Nanobody variants against a spherulation-specific family 4 protein

The target is a spherulation-specific family 4 protein from Actinomycetes.

Target sequence: MSVLVPAYFHPVAQDRAWRRLAARPPRTIVLNVDSGPGTVRDPAFCQVLKPLLAAGVEVLGYLDTAYGDRPIRELVVDARHYRSWYGVGGVFLDQVAAEAGLLSHYRVSAAALRGEGRLVLNPGVYPDPGYAAIADLLVTFEGPWAAYRAVGVPAWAERPGQFCHLVYGVPGWARRFVQRGAARLARTLFVTNGSCPNPWQDLPGYYERLDHSSR

Starting nanobody, numbered sequentially along the chain: QVQLVETGGGLVQPGGSLRLSCTASGFTSKDDYMYWVRQAPGKGLEWLSGINWDGSKKSYARSVKGRFTISRDNAKNTLYLQMNSLQPDDTAVYFCVKWARPPGVPGLVRYWGQGTQVTVSS

Predicted starting complex, target first:
């Protein structure tokens, strides 16, 4: 079980969260400056990333694919900015489609974006099985614990090694139950007590107690 | 305070129809994707159908194509799923899901309703 953290918070506004990440490095974080790398290099992000990169944390650059509507050339430019500004080679594709009809689009996007790091796709549900051949890691659930309690796997997704689940609204008393249940379904997980409207705004109070077995 | 509320579930006989509604409140973004997911007893979550912000693009899972129709009315902030030719294996909890970016948030968040039960039984 490894931890992937959606680090969707700015170092100035959430300086404590970044210090907690540095003190207890997860396997992976997703860097999201402004629904992407932003328009200019931000030295505040550069500063907080240094100890994480030195500790061997995998950093993925967030890219919104807009369900395939975003031009691939814009994704490539953003990925280049992540590499040049922050030293980040892997990418986390968000708003990924679930239908078979867009498989060819995401295959072309993946070919254009593939580089030194992992390619992670987030449809947030179990998509058409063909997406598993595109992604190094596939996010097959993103949502609240109430919906996650009903989660099960399709027959094609029986092996948890390629899947990631992002679960919000998990109180501290339930975190171990959720982590144990998820181990059968996904080897990469993040649970948080964050709630709507922005559950990824901060780390959970119990962040240091999450299973970091790959670290 | 963002919220999604599903209505229109219930008990229906095989071959019957239901229309589910999902009313979205508290959202300020208009450029979002919405979709329906269901959980049948003892089954995994199954994506059913999705629709883009203006309704110009619609997609369906093979299991429901031809029987279910997704639509939205942005003036009412409401997503619909018209379900025809229902059969016992359509029995499930149906969830409405919306991706939106709250003000001041750098990324999209996936919001879920609490679900509505559909039971197809003679």
């Amino acid at each position: 079980m490894s931890v992937l953290v959606p680090a969707y918070f700015h170092p100035v506004a959430q300086d404590r969260a970044w210090r907690r990440l540095a003190a207890r490095p997860p396997r992976t974080i997703v860097l999201n400056v402004d629904s992407g790398p932003g328009t200019v290099r931000d030295p505040a992000f550069c500063q907080v990333l240094k100890p994480l990169l030195a500790a061997g944390v995998e950093v993925l650059g967030y890219l919104d694919t807009a369900y395939g509507d975003r031009p691939i050339r814009e994704l490539v430019v953003d990925a280049r900015h992540y590499r040049s500004w922050y030293g980040v080679g892997g990418v986390f594709l968000d708003q990924v489609a679930a239908e078979a009809g867009l498989l060819s689009h995401y295959r072309v996007s993946a070919a254009a974006l593939r580089g030194e790091g992992r390619l992670v796709l987030n449809p947030g549900v179990y998509p058409d099985p063909g997406y598993a051949a595109i992604a190094d890691l596939l996010v097959t659930f993103e949502g609240p614990w109430a919906a996650y309690r009903a989660v099960g796997v399709p027959a094609w997704a029986e092996r948890p090694g390629q899947f990631c689940h992002l679960v919000y609204g998990v109180p501290g008393w339930a975190r171990r139950f959720v982590q144990r249940g998820a181990a059968r379904l996904a080897r990469t997980l993040f649970v948080t007590n964050g709630s709507c409207p922005n559950p990824w705004q901060d780390l959970p109070g119990y962040y240091e107690r999450l299973d970091h077995s790959s670290r | 305070q963002v919220q999604l509320v599903e209505t229109g579930g219930g008990l229906v006989q095989p071959g019957g129809s239901l229309r589910l509604s999902c009313t979205a409140s508290g959202f300020t973004s208009k450029d979002d994707y919405m979709y329906w997911v269901r959980q049948a007893p003892g089954k995994g979550l199954e994506w059913l159908s999705g629709i883009n912000w203006d309704g110009s693009k619609k997609s369906y899972a093979r299991s429901v194509k031809g029987r279910f129709t997704i639509s939205r009315d942005n003036a009412k902030n409401t997503l619909y799923l018209q379900m025809n030719s229902l059969q016992p294996d359509d029995t499930a909890v149906y969830f409405c899901v919306k991706w939106a970016r709250p003000p001041g948030v750098p990324g999209l968040v996936r919001y879920w309703g609490q679900g509505t039960q559909v039971t197809v039984s003679s």

Every structure and effect on binding here is computed rather than measured, and reflects how a structure prediction model judges the interface.

Problem: What does L108I+V109T, in the binder's CDR3 loop, do to the starting design?

Solution: It ranks higher and becomes the template for further mutations. I108 keeps leucine's backbone hydrogen bond to target Y62 and its contact with Q95, while T109, like valine, rests on target P199. Next door, binder R110 gains a salt bridge to target D94 and loses hydrogen bonds to the P123 and G124 backbone. The benefit may be indirect, and neither mutation can be credited alone.

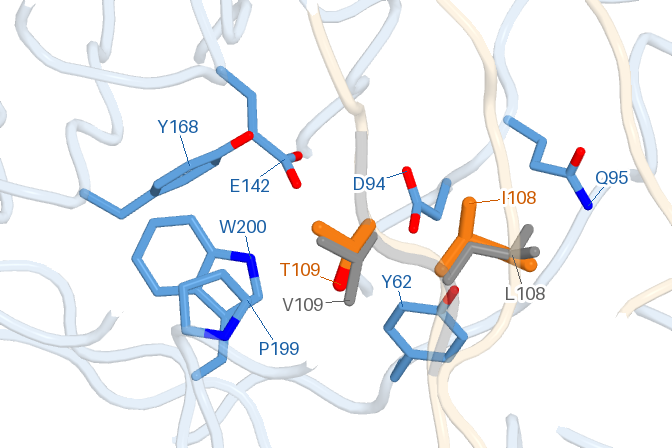
L108I+V109T near target Y62, Q95 and P199, with old side chains gray, new ones orange and target residues blue. These views use one predicted model apiece and draw its polar contacts as dashes; a bond that most other predictions lack is treated as absent in the text.

Problem: How does V105I+P106L, earlier in CDR3, fare?

Solution: Predicted affinity falls sharply, so the template stays. I105 still meets target N198, but L106 trades proline's contacts with target N32 and D34 for F9 and V33, keeping Y8. Binder I108 also loses its bond to target Y62. Replacing a rigid proline may reshape the loop, though both mutations could contribute.

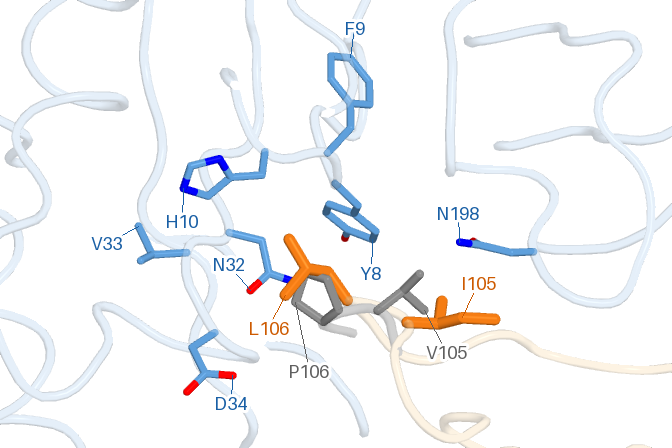
V105I+P106L beside target Y8, F9, N32, V33, D34 and N198.

Problem: What happens with R110F in CDR3?

Solution: This design is far inferior by the score. The template's arginine forms salt bridges with target D94 and E142 and a hydrogen bond to the N122 backbone. A phenylalanine side chain can do none of this, which probably explains the drop. The model cannot place the variant reliably, so its contacts are unknown.

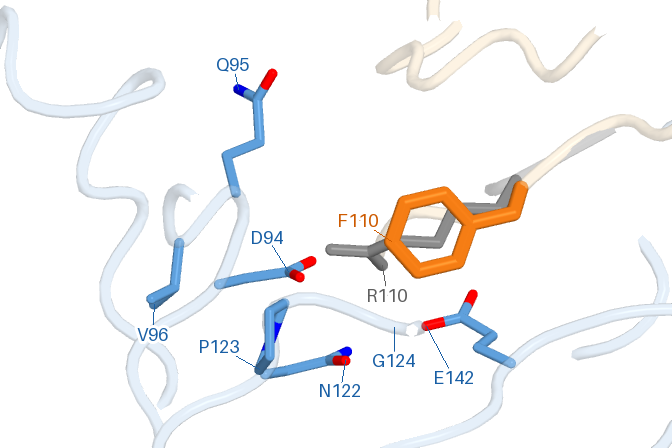
R110F laid onto the template's pose, among target D94, N122 and E142.

Problem: Where does Y33N+P106A, spanning CDR1 and CDR3, rank?

Solution: It ranks lower than the template. Binder Y33 lies against target Y67 and hydrogen bonds to it, whereas N33 bonds to target Q95 instead. A106 makes backbone hydrogen bonds to target N32 and S35 but gives up proline's contact with Y8 and D34. The polar links may not repay the loss of the rings.

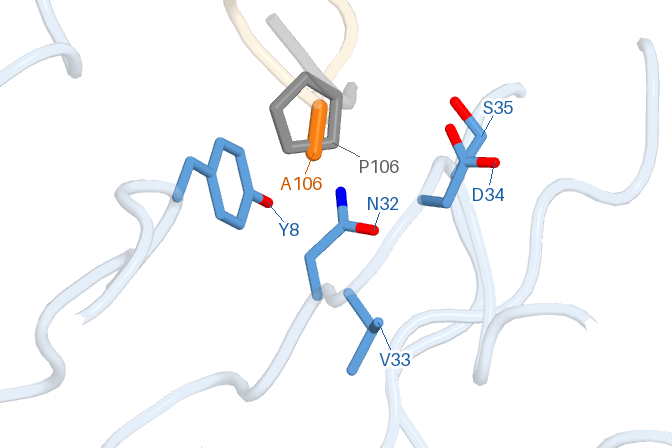
P106A with target Y8, N32, D34 and S35.

Problem: What is the effect of S59R in CDR2?

Solution: Predicted affinity falls a long way. Serine hydrogen bonds to target Y67 and E99; arginine forms a salt bridge with E99 but drops the Y67 bond. Other contacts go too, including binder Y35 against target V125. The long side chain may shift the binder's seating despite its complementary charge.

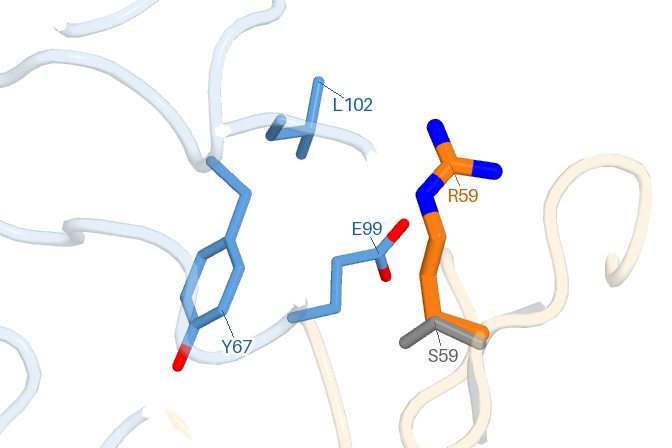
S59R near target Y67, E99 and L102.

Problem: How does R110Y compare with the template?

Solution: It is inferior by the score. Tyrosine hydrogen bonds to target D94 and the N122 backbone and lies along P123, G124 and E142, but arginine's salt bridges are gone. Together with the phenylalanine design, this suggests that the acidic site wants a positive charge, for which a hydroxyl only partly substitutes.

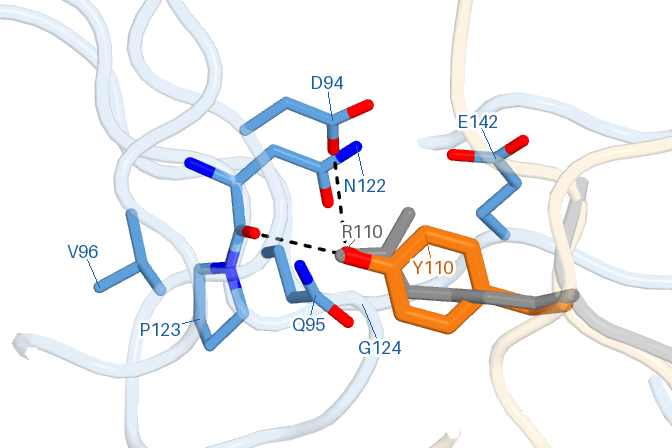
R110Y among target D94, N122, P123, G124 and E142.

Problem: What comes of Y33V+I108L?

Solution: The pair ranks lower and is set aside. V33 touches target Y67 and Q95 but lacks tyrosine's hydrogen bond to Y67. L108, the starting residue, meets target Y62 and Q95 just as isoleucine does. Losing the aromatic ring or changing the branching at 108 could each be responsible.

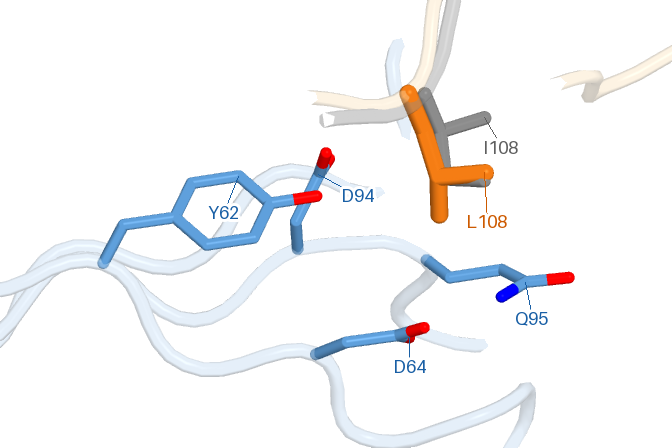
I108L beside target Y62, D94 and Q95.

Problem: How does the interface respond to W99V, near the start of CDR3?

Solution: Predicted affinity rises, and this becomes the template. Valine reaches target Y67 and Q95 as tryptophan does, with much less bulk. Binder T109 gains a hydrogen bond to the target P197 backbone and binder W112 meets target G143, although binder Y33 and S59 lose their bonds to target Y67. The smaller residue may let CDR3 settle more comfortably.

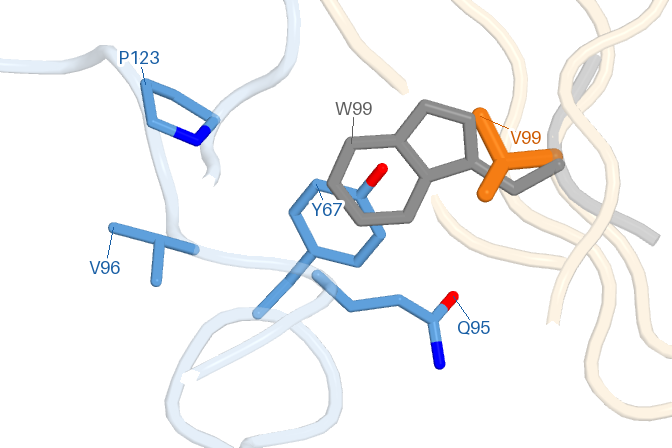
W99V with target Y67, Q95, V96 and P123.

Problem: What does V99S+T109S do to this template?

Solution: The rank is about the same, so the template stays. S99 hydrogen bonds to target Y67 and Q95, while S109 keeps the bond to the target P197 backbone but no longer rests on P199. New polar contacts may offset the lost packing.

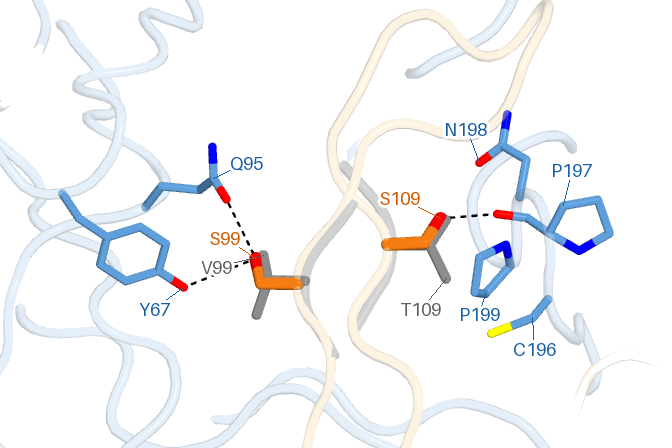
V99S+T109S near target Y67, Q95, P197 and P199.

Problem: What follows from G107N in CDR3?

Solution: Predicted affinity holds steady. Glycine only grazes target Y8 and N32, whereas asparagine leans on Y8 and hydrogen bonds to N198. Binder P106, however, loses its own contact with target Y8. There seems to be room for a side chain, with no net reward for this one.

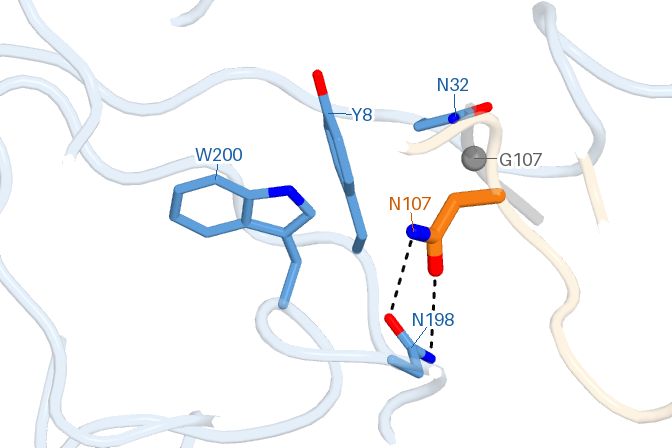
G107N among target Y8, N32, N198 and W200.

Problem: Where does V99A land?

Solution: It is level with the template by the score. Alanine retains the contact with target Y67 and loses the one with Q95. Valine's advantage over tryptophan may therefore owe more to reduced size than to its particular shape.

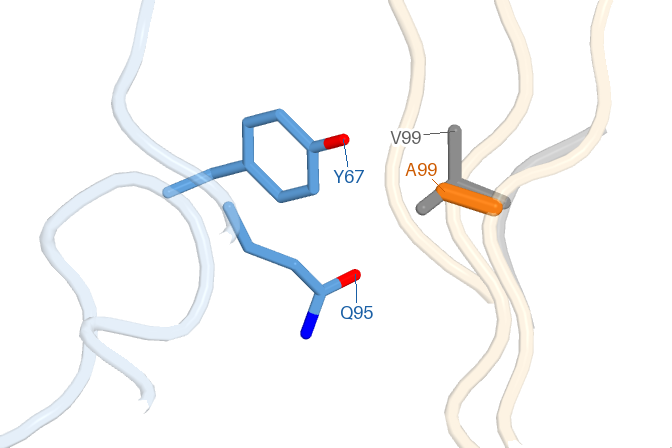
V99A next to target Y67 and Q95.

Problem: What happens when V105D puts a charge into CDR3?

Solution: The rank hardly moves. Valine sits against target N198, and aspartate hydrogen bonds to the same residue. An asparagine can offer either kind of contact, which may explain the tolerance.

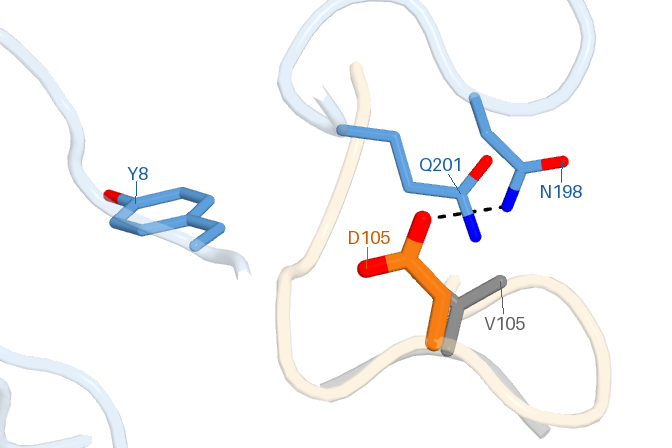
V105D with target Y8, N198 and Q201.

Problem: How does Y33M+R101K fare?

Solution: Predicted affinity is essentially unchanged. Methionine takes over tyrosine's contact with target Y67. In CDR3, K101 loses arginine's salt bridge to target D34 and only brushes S35, while binder P106 gains a backbone hydrogen bond to that serine. The bridge appears dispensable here, or its loss is compensated.

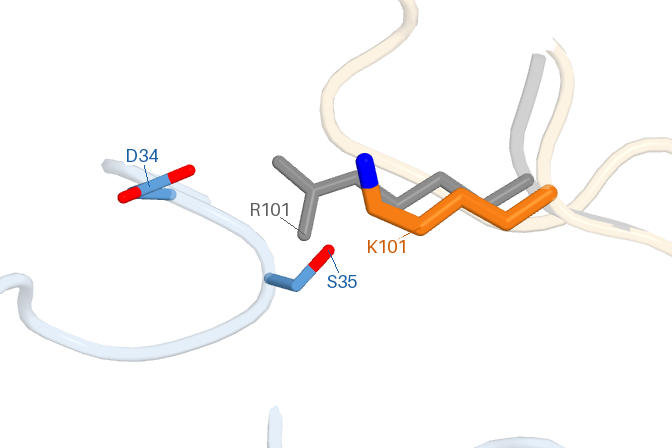
R101K beside target D34 and S35.

Problem: What about Y35R+R101K, in CDR1 and CDR3?

Solution: This design ranks alongside the template. R35 preserves tyrosine's contact with target V125 and adds a hydrogen bond to the P123 backbone, and this time K101 keeps the salt bridge to target D34. Arginine's long hydrocarbon stem plausibly stands in for the ring.

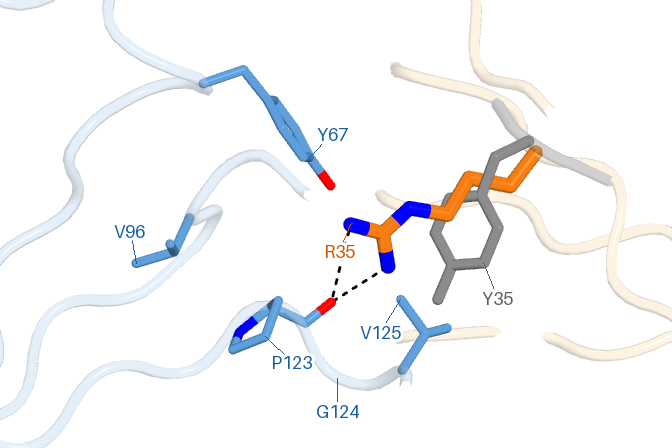
Y35R near target Y67, P123 and V125.

Problem: What is the effect of K57N in CDR2?

Solution: It is neither superior nor inferior by the score, and the template stays. Lysine forms a salt bridge with target D69, while the shorter, neutral asparagine scarcely reaches D69 or Y67. The bridge may be worth little, as is common for charge pairs exposed to water.

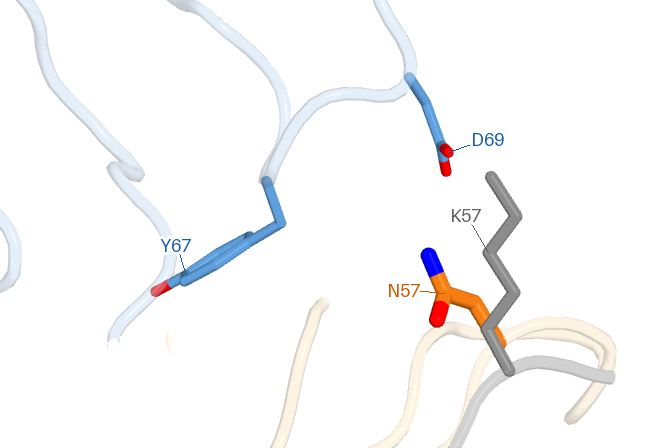
K57N with target Y67 and D69.

Problem: How does I108M+R110T compare?

Solution: Predicted affinity falls steeply. M108 keeps the contact with target Q95 and adds a backbone hydrogen bond to Y62. T110 still touches target E142 and bonds through its backbone to Y168, but loses the salt bridges to D94 and E142 and the bond to N122. The other designs at 110 make arginine's removal the likelier cause, though methionine may contribute.

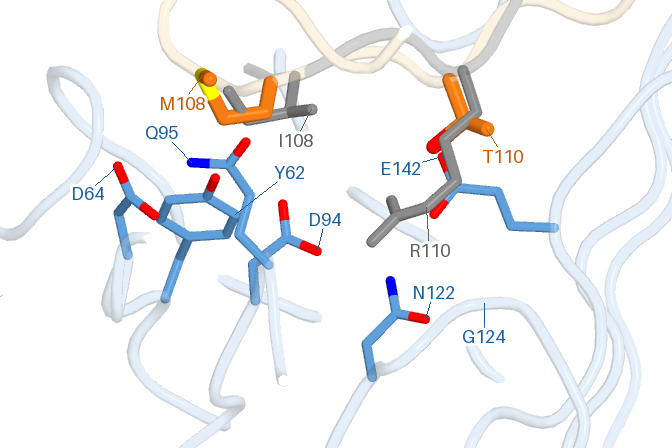
I108M+R110T among target Y62, D94, Q95, N122 and E142.

The best design overall carries W99V+L108I+V109T and ranks far higher than the start.

Final sequence: QVQLVETGGGLVQPGGSLRLSCTASGFTSKDDYMYWVRQAPGKGLEWLSGINWDGSKKSYARSVKGRFTISRDNAKNTLYLQMNSLQPDDTAVYFCVKVARPPGVPGITRYWGQGTQVTVSS

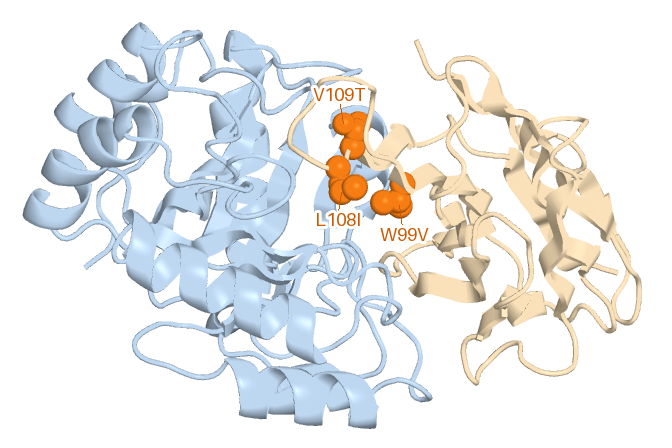
The final complex, with the target pale blue, the binder pale orange and side chains that differ from the start as orange spheres.

Above all, the predictions favor arginine at binder position 110, long and positively charged to pair with target D94 and E142. Around it, they favor I108 and T109 together, against target Q95 and the P197 to P199 loop, and a small residue at 99 against target Y67, where valine and alanine do equally well. The binder's framework adds W47 on target A98, E99 and V125, and W112 on target F141, P144 and A147, although neither is varied here.

The predictions tolerate the binder mutations K57N, V105D and G107N, as well as R101K paired with Y33M or Y35R, so an added hydrogen bond or a lost salt bridge does not by itself settle the rank. They disfavor replacing R110 or putting arginine in place of the small, polar S59. Designs that replace P106 or shrink position 33 to asparagine or valine also rank lower, always with another mutation present, so the cautious choice is proline at 106 and a sizeable side chain at 33 that can lie against target Y67.